Designing an antibody Fv against a cupin protein from Mycoplasmopsis bovigenitalium

The target is a cupin type-2 domain-containing protein from Mycoplasmopsis bovigenitalium: MKSNINIECNFIELLQTLNINNGEEYTHKIIDSGKNRVEIIYSKNASTNWLEENNIELAFLIKGEAKILDSNNKIYNLKQGDCLRINSNQRHKVLNTSTDAIWIAIHLEENND

The starting Fv, with VH and VL each numbered sequentially: VH: EVQLVESGGGLVQPGGSLRLSCAASGFKSGDVEIHWVRQAPGKGLEWLGEIYLKSGFADYADSVKGRFTISADTSKNTAYLQMNSLRAEDTAVYYCARDKSKNPKLKLAYWGQGTLVTVSS VL: DIQMTQSPSSLSASVGDRVTITCRASQDIDKMLAWYQQKPGKAPKLLIYSASSLLSGVPSRFSGSGSGTDFTLTISSLQPEDFATYYCQQNLGESNTFGQGTKVEIK

Structure prediction before any mutation:
């Protein structure tokens, strides 16, 4: 019987194959099923535009440092190991990351019951 | 090569309306911000607002909120500035500008030539 | 909107001079500040982003420093092509406010 269990990736080794330009990021999708997503994000001194999604996000900073801004101009200083929860429809952006930032981002469909 | 061309400037009466266009080339996705900036004769730069084409979200300077609207047509790679209830102090050269694609830290990396709007009776 | 106060409003200098322009934000903007150069009749050009990062192709005599509320643009040895008006701009949040500008003139 074939098993349906696979090693999905090694995100440390994957990083070594990437050529990310300064100021940019690369997203590796593991699950992409509508509003439910699991992504590994590699950021090199990166920033984003304003983001807002109709789902809950848990952003785990696995390596590096980052600064997140909310719509009230509050800055969230993240260090390695931090997990930031962003509820649905909360406008936010990445102000900056270190050169070696690795995230795991989990987006969950909000329960409507 | 990135190019931005503003159009739609001209003479308009106080209380009137005018729509400016910013035709952009040199990008293949909506991962870009288009900004509007004006400069009154002999004065400094004034940021008016922005639109992020990918999301359609626009932000405005307090001074023009409620009178100006920024929109975009991504199929034409064009952003618009709708100006209503124009006043003499709105007389200026209007520029559009954009960030570098995929690197929003580089705000206003590319600029158009500007289009003159004169509000006068 | 965050207010940006630029100083001085104008200055006169000679070729070879060291020129310093300051910019103060009305609140903490971290390092989210850009510097632009504008010559008469032309659109502005981006020089420096993120307070201190020099855009490719900009001469190394230009430098930027600061974080929080106080920022500085320095031209280490002024050249004839550097006579222009310089603007700071904050890019922290939902507004992107310019300073009033600093005109650098030939003495």
């Amino acid at each position: 019987m074939k098993s349906n269990i696979n090693i999905e990736c090694n995100f440390i080794e994957l990083l070594q194959t990437l050529n990310i330009n300064n100021g940019e990021e690369y997203t590796h999708k593991i699950i992409d099923s509508g509003k439910n997503r699991v992504e590994i994000i590699y950021s090199k001194n990166a920033s984003t535009n304003w983001l807002e999604e109709n789902n809950i996000e848990l952003a785990f900073l696995i390596k590096g440092e980052a600064k997140i801004l909310d719509s009230n101009n509050k800055i969230y200083n993240l260090k390695q190991g931090d997990c930031l929860r962003i509820n649905s429809n909360q406008r936010h952006k990445v102000l900056n990351t270190s050169t070696d930032a690795i995230w795991i981002a989990i987006h969950l469909e909000e329960n409507n019951d | 090569e990135v190019q931005l061309v503003e159009s739609g400037g001209g003479l308009v009466q106080p209380g009137g309306s005018l729509r400016l266009s910013c035709a952009a080339s040199g990008f293949k996705s909506g991962d870009v911000e288009i900004h509007w900036v004006r400069q009154a004769p002999g004065k400094g730069l004034e940021w008016l607002g922005e639109i992020y084409l990918k999301s359609g979200f626009a932000d405005y300077a307090d001074s023009v909120k409620g009178r100006f609207t920024i929109s975009a047509d991504t199929s034409k790679n064009t952003a618009y500035l709708q100006m209503n209830s124009l006043r003499a102090e709105d007389t200026a050269v209007y520029y559009c500008a954009r960030d570098k694609s995929k690197n929003p830290k580089l705000k206003l990396a590319y600029w158009g030539q500007g289009t003159l709007v004169t509000v006068s009776s | 909107d965050i207010q940006m106060t630029q100083s001085p409003s104008s200055l006169s200098a000679s070729v070879g001079d060291r020129v310093t322009i300051t910019c103060r934000a009305s609140q903490d903007i971290d390092k989210m500040l850009a510097w632009y150069q504008q010559k008469p009749g032309k659109a502005p050009k981006l020089l420096i982003y993120s307070a201190s990062s020099l855009l490719s192709g900009v001469p190394s005599r230009f430098s930027g420093s600061g974080s929080g509320t106080d920022f500085t643009l320095t031209i280490s040895s002024l050249q004839p092509e550097d006579f222009a008006t310089y603007y700071c701009q904050q890019n922290l949040g939902e507004s992107n406010t310019f300073g009033q500008g600093t005109k650098v003139e030939i003495k």

All structures and binding effects described here are predictions, and none has been measured.

Round 1 changes VH Ser29 to Asn in the starting design, which serves as the initial reference. What follows from altering a CDR-H1 residue that has no steady contact with the target?

Computed binding goes up, and this design becomes the reference. Asn29 makes no steady contact either, but VH Tyr52 gains a hydrogen bond to target Asn49. Any benefit is probably indirect, perhaps through the way neighbouring loops settle.

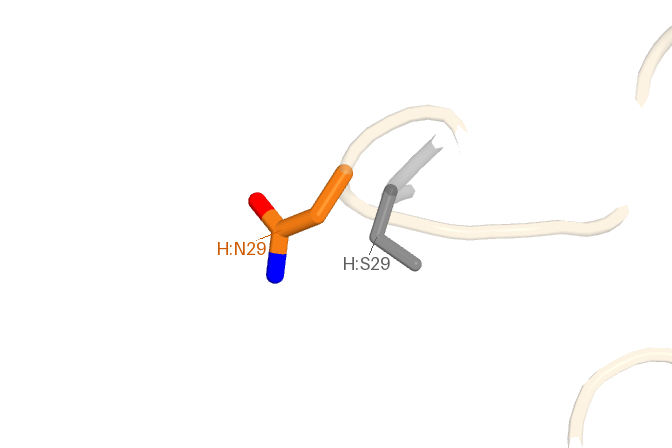
VH Ser29 to Asn, with the old side chain gray and the new one orange; target residues, blue in the close-ups, are too distant to appear here. These views use one predicted model apiece and draw its polar contacts as dashes; the text follows the consensus of the predictions, so the two can differ.

VH Asn103, in CDR-H3, rests against target Gly23. How does round 2 fare on changing Asn103 to Lys?

It scores far below the reference. The lysine leaves Gly23 and only grazes target Asn22. Glycine lets a neighbour come close to the backbone, and a long, charged side chain may suit that spot less well than a compact amide.

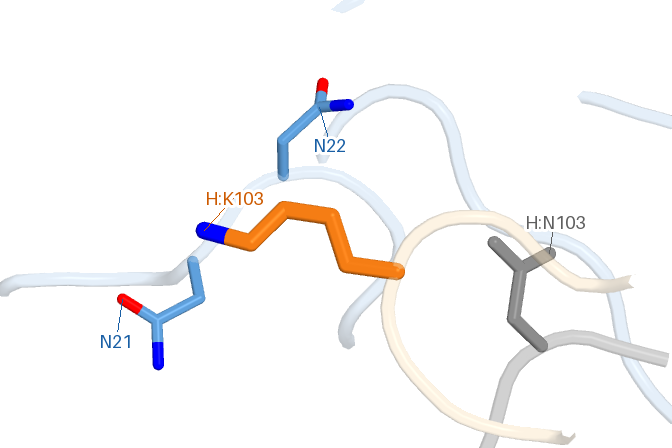
VH Asn103 to Lys near target Asn21 and Asn22, with the old binder overlaid on the new pose.

Round 3 changes VL Met32 to His. The methionine, in CDR-L1, lies against target Leu95, so what does an imidazole ring do there?

Computed binding goes down. Histidine still touches Leu95, but VL Leu92 loses contact with target Asn73, and the hydrogen bond from VH Tyr52 to target Asn49 disappears. A rigid, polar ring is probably a poorer partner for leucine than a flexible, nonpolar chain.

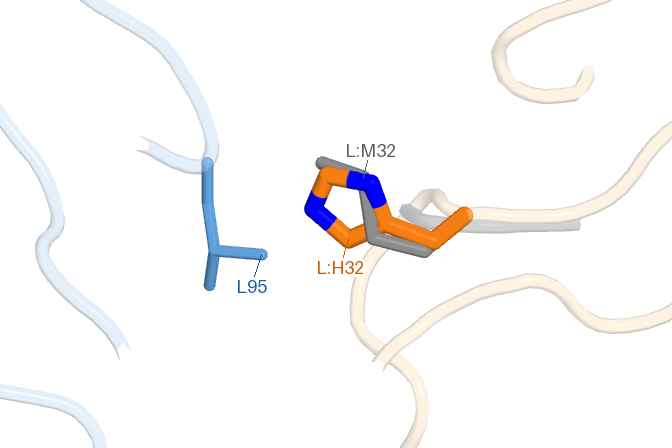
VL Met32 to His beside target Leu95.

What happens at that same contact with target Leu95 when round 4 changes VL Met32 to Trp?

This design also scores below the reference. Tryptophan reaches target Ser47 as well as Leu95, and VH Phe57 meets target Arg91. However, VH Glu33 comes away from target Asn49, and VH Tyr52 loses its hydrogen bond to it. The bulky ring seems to gain local contact at the expense of the heavy chain's fit.

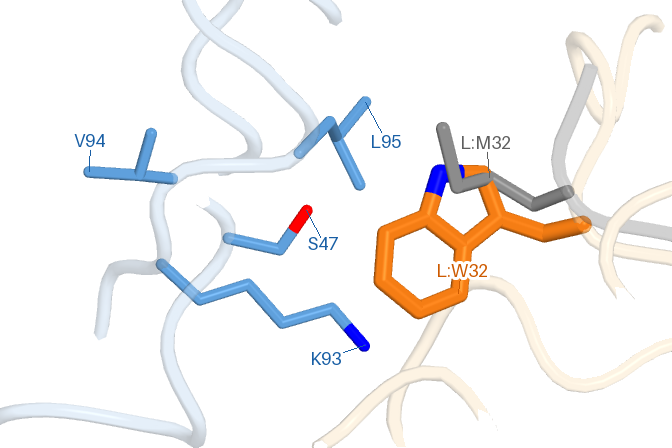
VL Met32 to Trp among target Ser47, Lys93, Val94 and Leu95.

VH Asp59, in CDR-H2, forms a salt bridge with target Arg91. Round 5 changes Asp59 to Glu: what is the effect of the same charge on a longer side chain?

Computed binding goes down sharply. The salt bridge survives, but VL Glu94 no longer packs against Arg91, and VH Tyr52 stops hydrogen bonding to target Asn49. Both antibody chains engage this arginine, so the extra methylene may upset their shared arrangement.

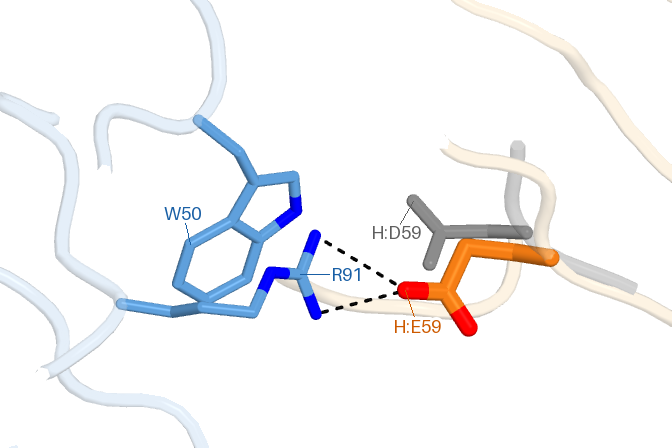
VH Asp59 to Glu near target Trp50 and Arg91.

In round 6, the change is VH Lys102 to Leu. What comes of placing a hydrophobic residue where the lysine lies against target Glu24?

The result scores far below the reference. The Glu24 contact goes, and Leu102 instead makes a backbone hydrogen bond to target Asn49, while VH Phe57 touches target Arg91. VH Glu33 loses its hold on Asn49, and VH Tyr52 its hydrogen bond. CDR-H3 appears to shift, perhaps because a positive side chain near the glutamate helps position it.

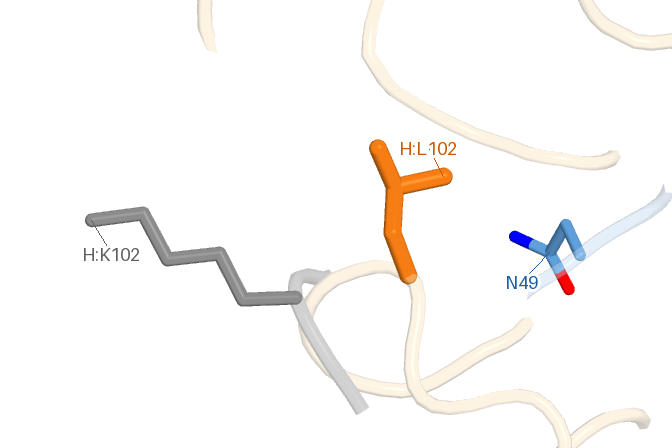
VH Lys102 to Leu near target Asn49, with the old binder overlaid on the new pose.

Round 7 changes VH Asn103 to Ser. How does a smaller polar residue compare with the asparagine that touches target Gly23?

Computed binding goes down, though less than with lysine. Serine has no steady target contact, and the VH Tyr52 hydrogen bond to target Asn49 is lost. Since both a longer and a shorter replacement lose Gly23, asparagine's size and shape probably matter.

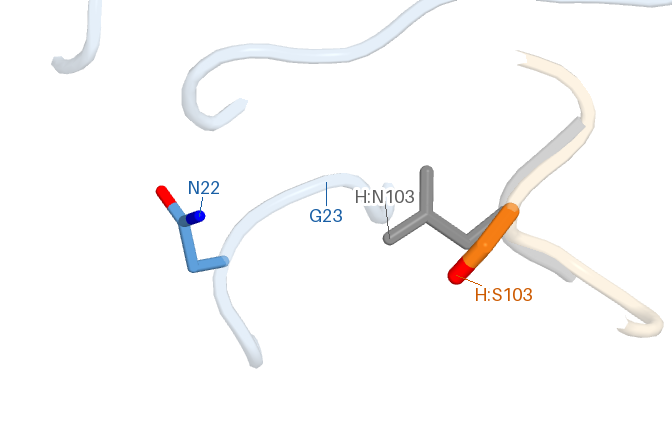
VH Asn103 to Ser near target Asn22 and Gly23.

What does round 8 bring by changing VL Met32 to Ile, setting a branched aliphatic residue at the contact with target Leu95?

The design scores about level with the reference, which stays in place. Isoleucine only brushes Leu95, and VH Phe57 trades target Glu52 for Arg91. Both rings keep the Leu95 contact yet fare worse, so a modest, nonpolar side chain may count for more here than close packing.

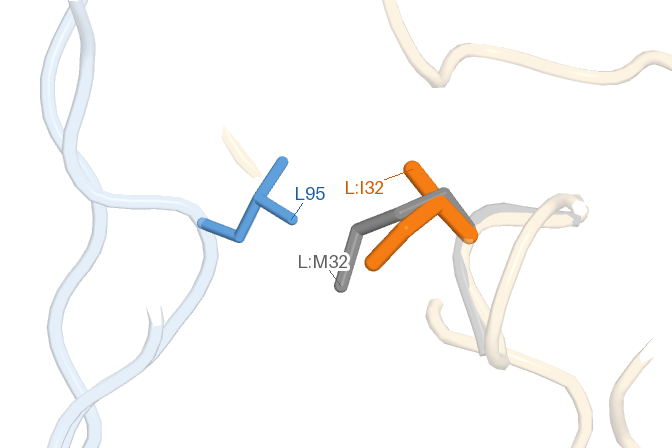
VL Met32 to Ile beside target Leu95.

VH Lys105 hydrogen bonds to target Asn45, including its backbone, and to Asn96, while lying against Ala46, Ser47 and Asn96. What is the outcome when round 9 changes Lys105 to Leu?

There is a large drop in computed binding. Leucine retains only Ser47. VH Phe57 picks up target Arg91, but VH Lys102 and Asn103 leave target Glu24 and Gly23, and VH Tyr52 loses its hydrogen bond. Lysine's amino group, donating hydrogen bonds that leucine cannot, likely anchors this stretch of CDR-H3.

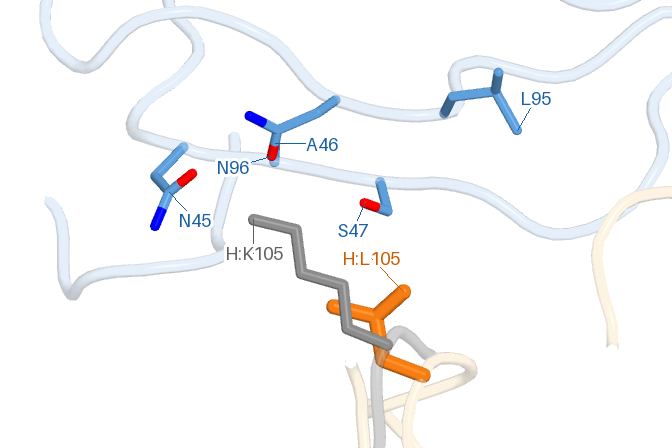
VH Lys105 to Leu amid target Asn45, Ala46, Ser47, Leu95 and Asn96.

Round 10 changes VH Tyr52 to Asp. In the reference, this tyrosine both packs against target Asn49 and hydrogen bonds to it. How does a short carboxylate perform?

It scores below the reference. Aspartate makes no steady target contact, and VH Glu33 loses its hydrogen bond to Asn49. The contacts of VH Lys102 and Asn103 with target Glu24 and Gly23 also vanish. Aspartate is probably too short to stand in for the ring.

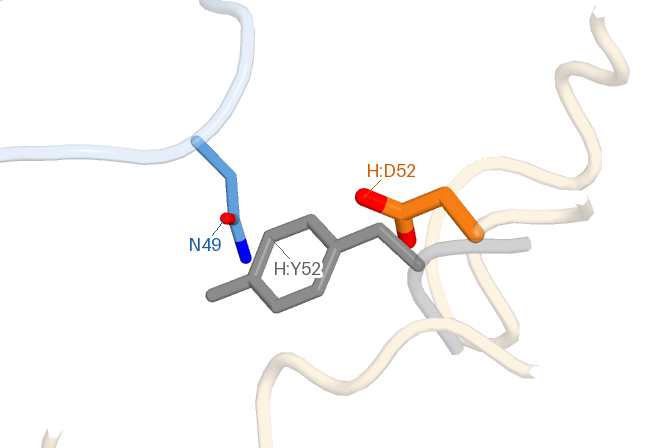
VH Tyr52 to Asp near target Asn49.

Round 11 changes VH Lys105 to Thr. What happens when a hydroxyl replaces the amino group that bonds to target Asn45 and Asn96?

Computed binding goes down steeply. Threonine merely skims target Ser47 and Leu95, and VH Tyr52, Lys102 and Asn103 suffer the same losses as with leucine. Polarity alone seems insufficient: the position apparently needs a donor with enough reach.

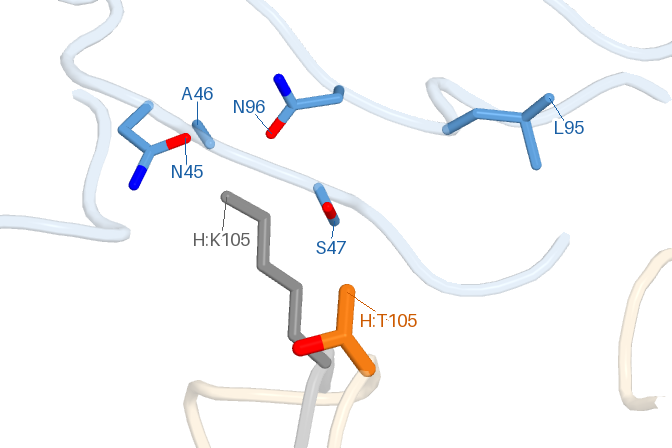
VH Lys105 to Thr amid target Asn45, Ala46, Ser47, Leu95 and Asn96.

VH Lys107 sits close to target Lys93, putting like charges together. Where does round 12 land after changing Lys107 to Tyr?

It scores far below the reference. The like-charge pairing is gone, but tyrosine finds no steady contact. VH Pro104 leaves target Asn49, VH Tyr52 loses its hydrogen bond there, and VH Phe57 moves from target Glu52 to Arg91. These contacts do not fully explain so large a loss; the lysine may help shape CDR-H3, or the ring may crowd it.

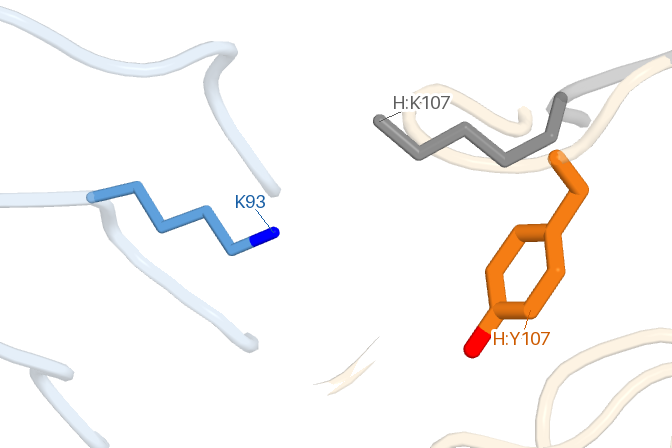
VH Lys107 to Tyr near target Lys93.

How does round 13 turn out, with VH Tyr52 to Leu replacing the ring and hydroxyl that engage target Asn49?

Computed binding goes down. Leucine still lies against Asn49 but offers no side-chain hydrogen bond, and VH Asn103 slips off target Gly23. Taken with the aspartate result, this suggests that neither polarity nor nonpolar packing alone reproduces tyrosine's fit.

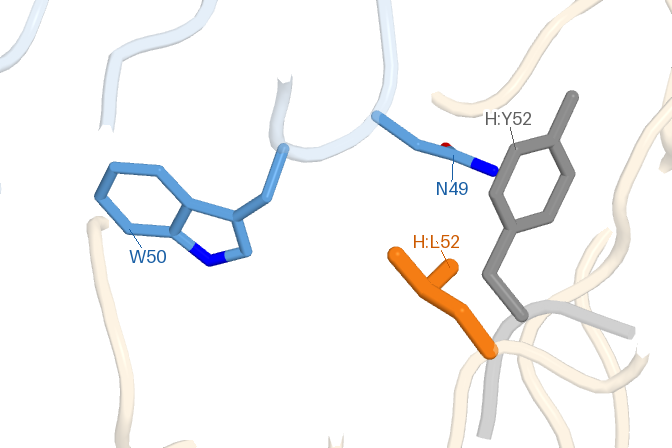
VH Tyr52 to Leu near target Asn49 and Trp50.

VL Leu92, in CDR-L3, contacts target Leu69, Asn73 and Leu95 and makes a backbone hydrogen bond to Lys93. Round 14 changes Leu92 to Phe: what does the larger side chain do?

The design scores above the reference and replaces it. Phenylalanine keeps all those interactions and also reaches target Ile75. VL Asn91 and Gly93 gain backbone hydrogen bonds to target Lys93 and Trp50, respectively. The ring likely covers this mostly hydrophobic patch more fully and seats the loop. VH Tyr52 loses its hydrogen bond to target Asn49, so that bond is evidently not essential.

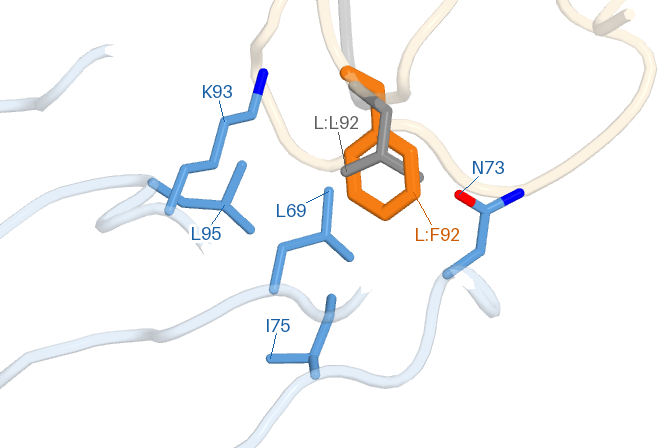
VL Leu92 to Phe among target Leu69, Asn73, Ile75, Lys93 and Leu95.

The best design overall carries VH Ser29 to Asn and VL Leu92 to Phe. It scores far above the start, and its interface is predicted with confidence.

Its sequence is: VH: EVQLVESGGGLVQPGGSLRLSCAASGFKNGDVEIHWVRQAPGKGLEWLGEIYLKSGFADYADSVKGRFTISADTSKNTAYLQMNSLRAEDTAVYYCARDKSKNPKLKLAYWGQGTLVTVSS VL: DIQMTQSPSSLSASVGDRVTITCRASQDIDKMLAWYQQKPGKAPKLLIYSASSLLSGVPSRFSGSGSGTDFTLTISSLQPEDFATYYCQQNFGESNTFGQGTKVEIK

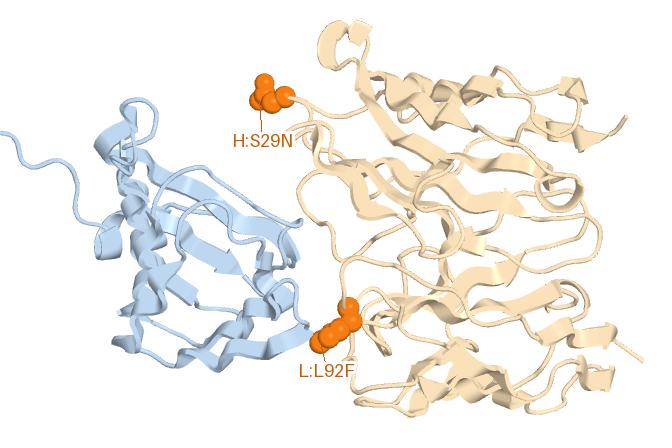
The final complex, with the target pale blue, the binder pale orange and the side chains that differ from the start as orange spheres.

For this target, the predictions favor a large hydrophobic residue, phenylalanine, at VL 92, facing target Leu69, Ile75 and Leu95, with the CDR-L3 backbone bonded to target Lys93 and Trp50. On VH, they favor a long hydrogen-bond donor, Lys105, for target Asn45 and Asn96, along with Lys102 against target Glu24 and the compact Asn103 against target Gly23. Target Asn49 is held by packing from VH Tyr52 and Pro104 and by hydrogen bonds from VH Glu33 and Asp99. Acidic side chains meet the target's positive charges: VH Asp59 and VL Glu94 at Arg91, and VL Asp30 at Lys67. VH Asn29 appears to help indirectly.

At VL 32, the predictions accept methionine or isoleucine but disfavor rings. They also argue against lengthening VH Asp59, resizing VH Asn103, putting smaller residues in place of VH Tyr52, or exchanging the CDR-H3 lysines for uncharged residues, even VH Lys107 with its like-charged neighbour.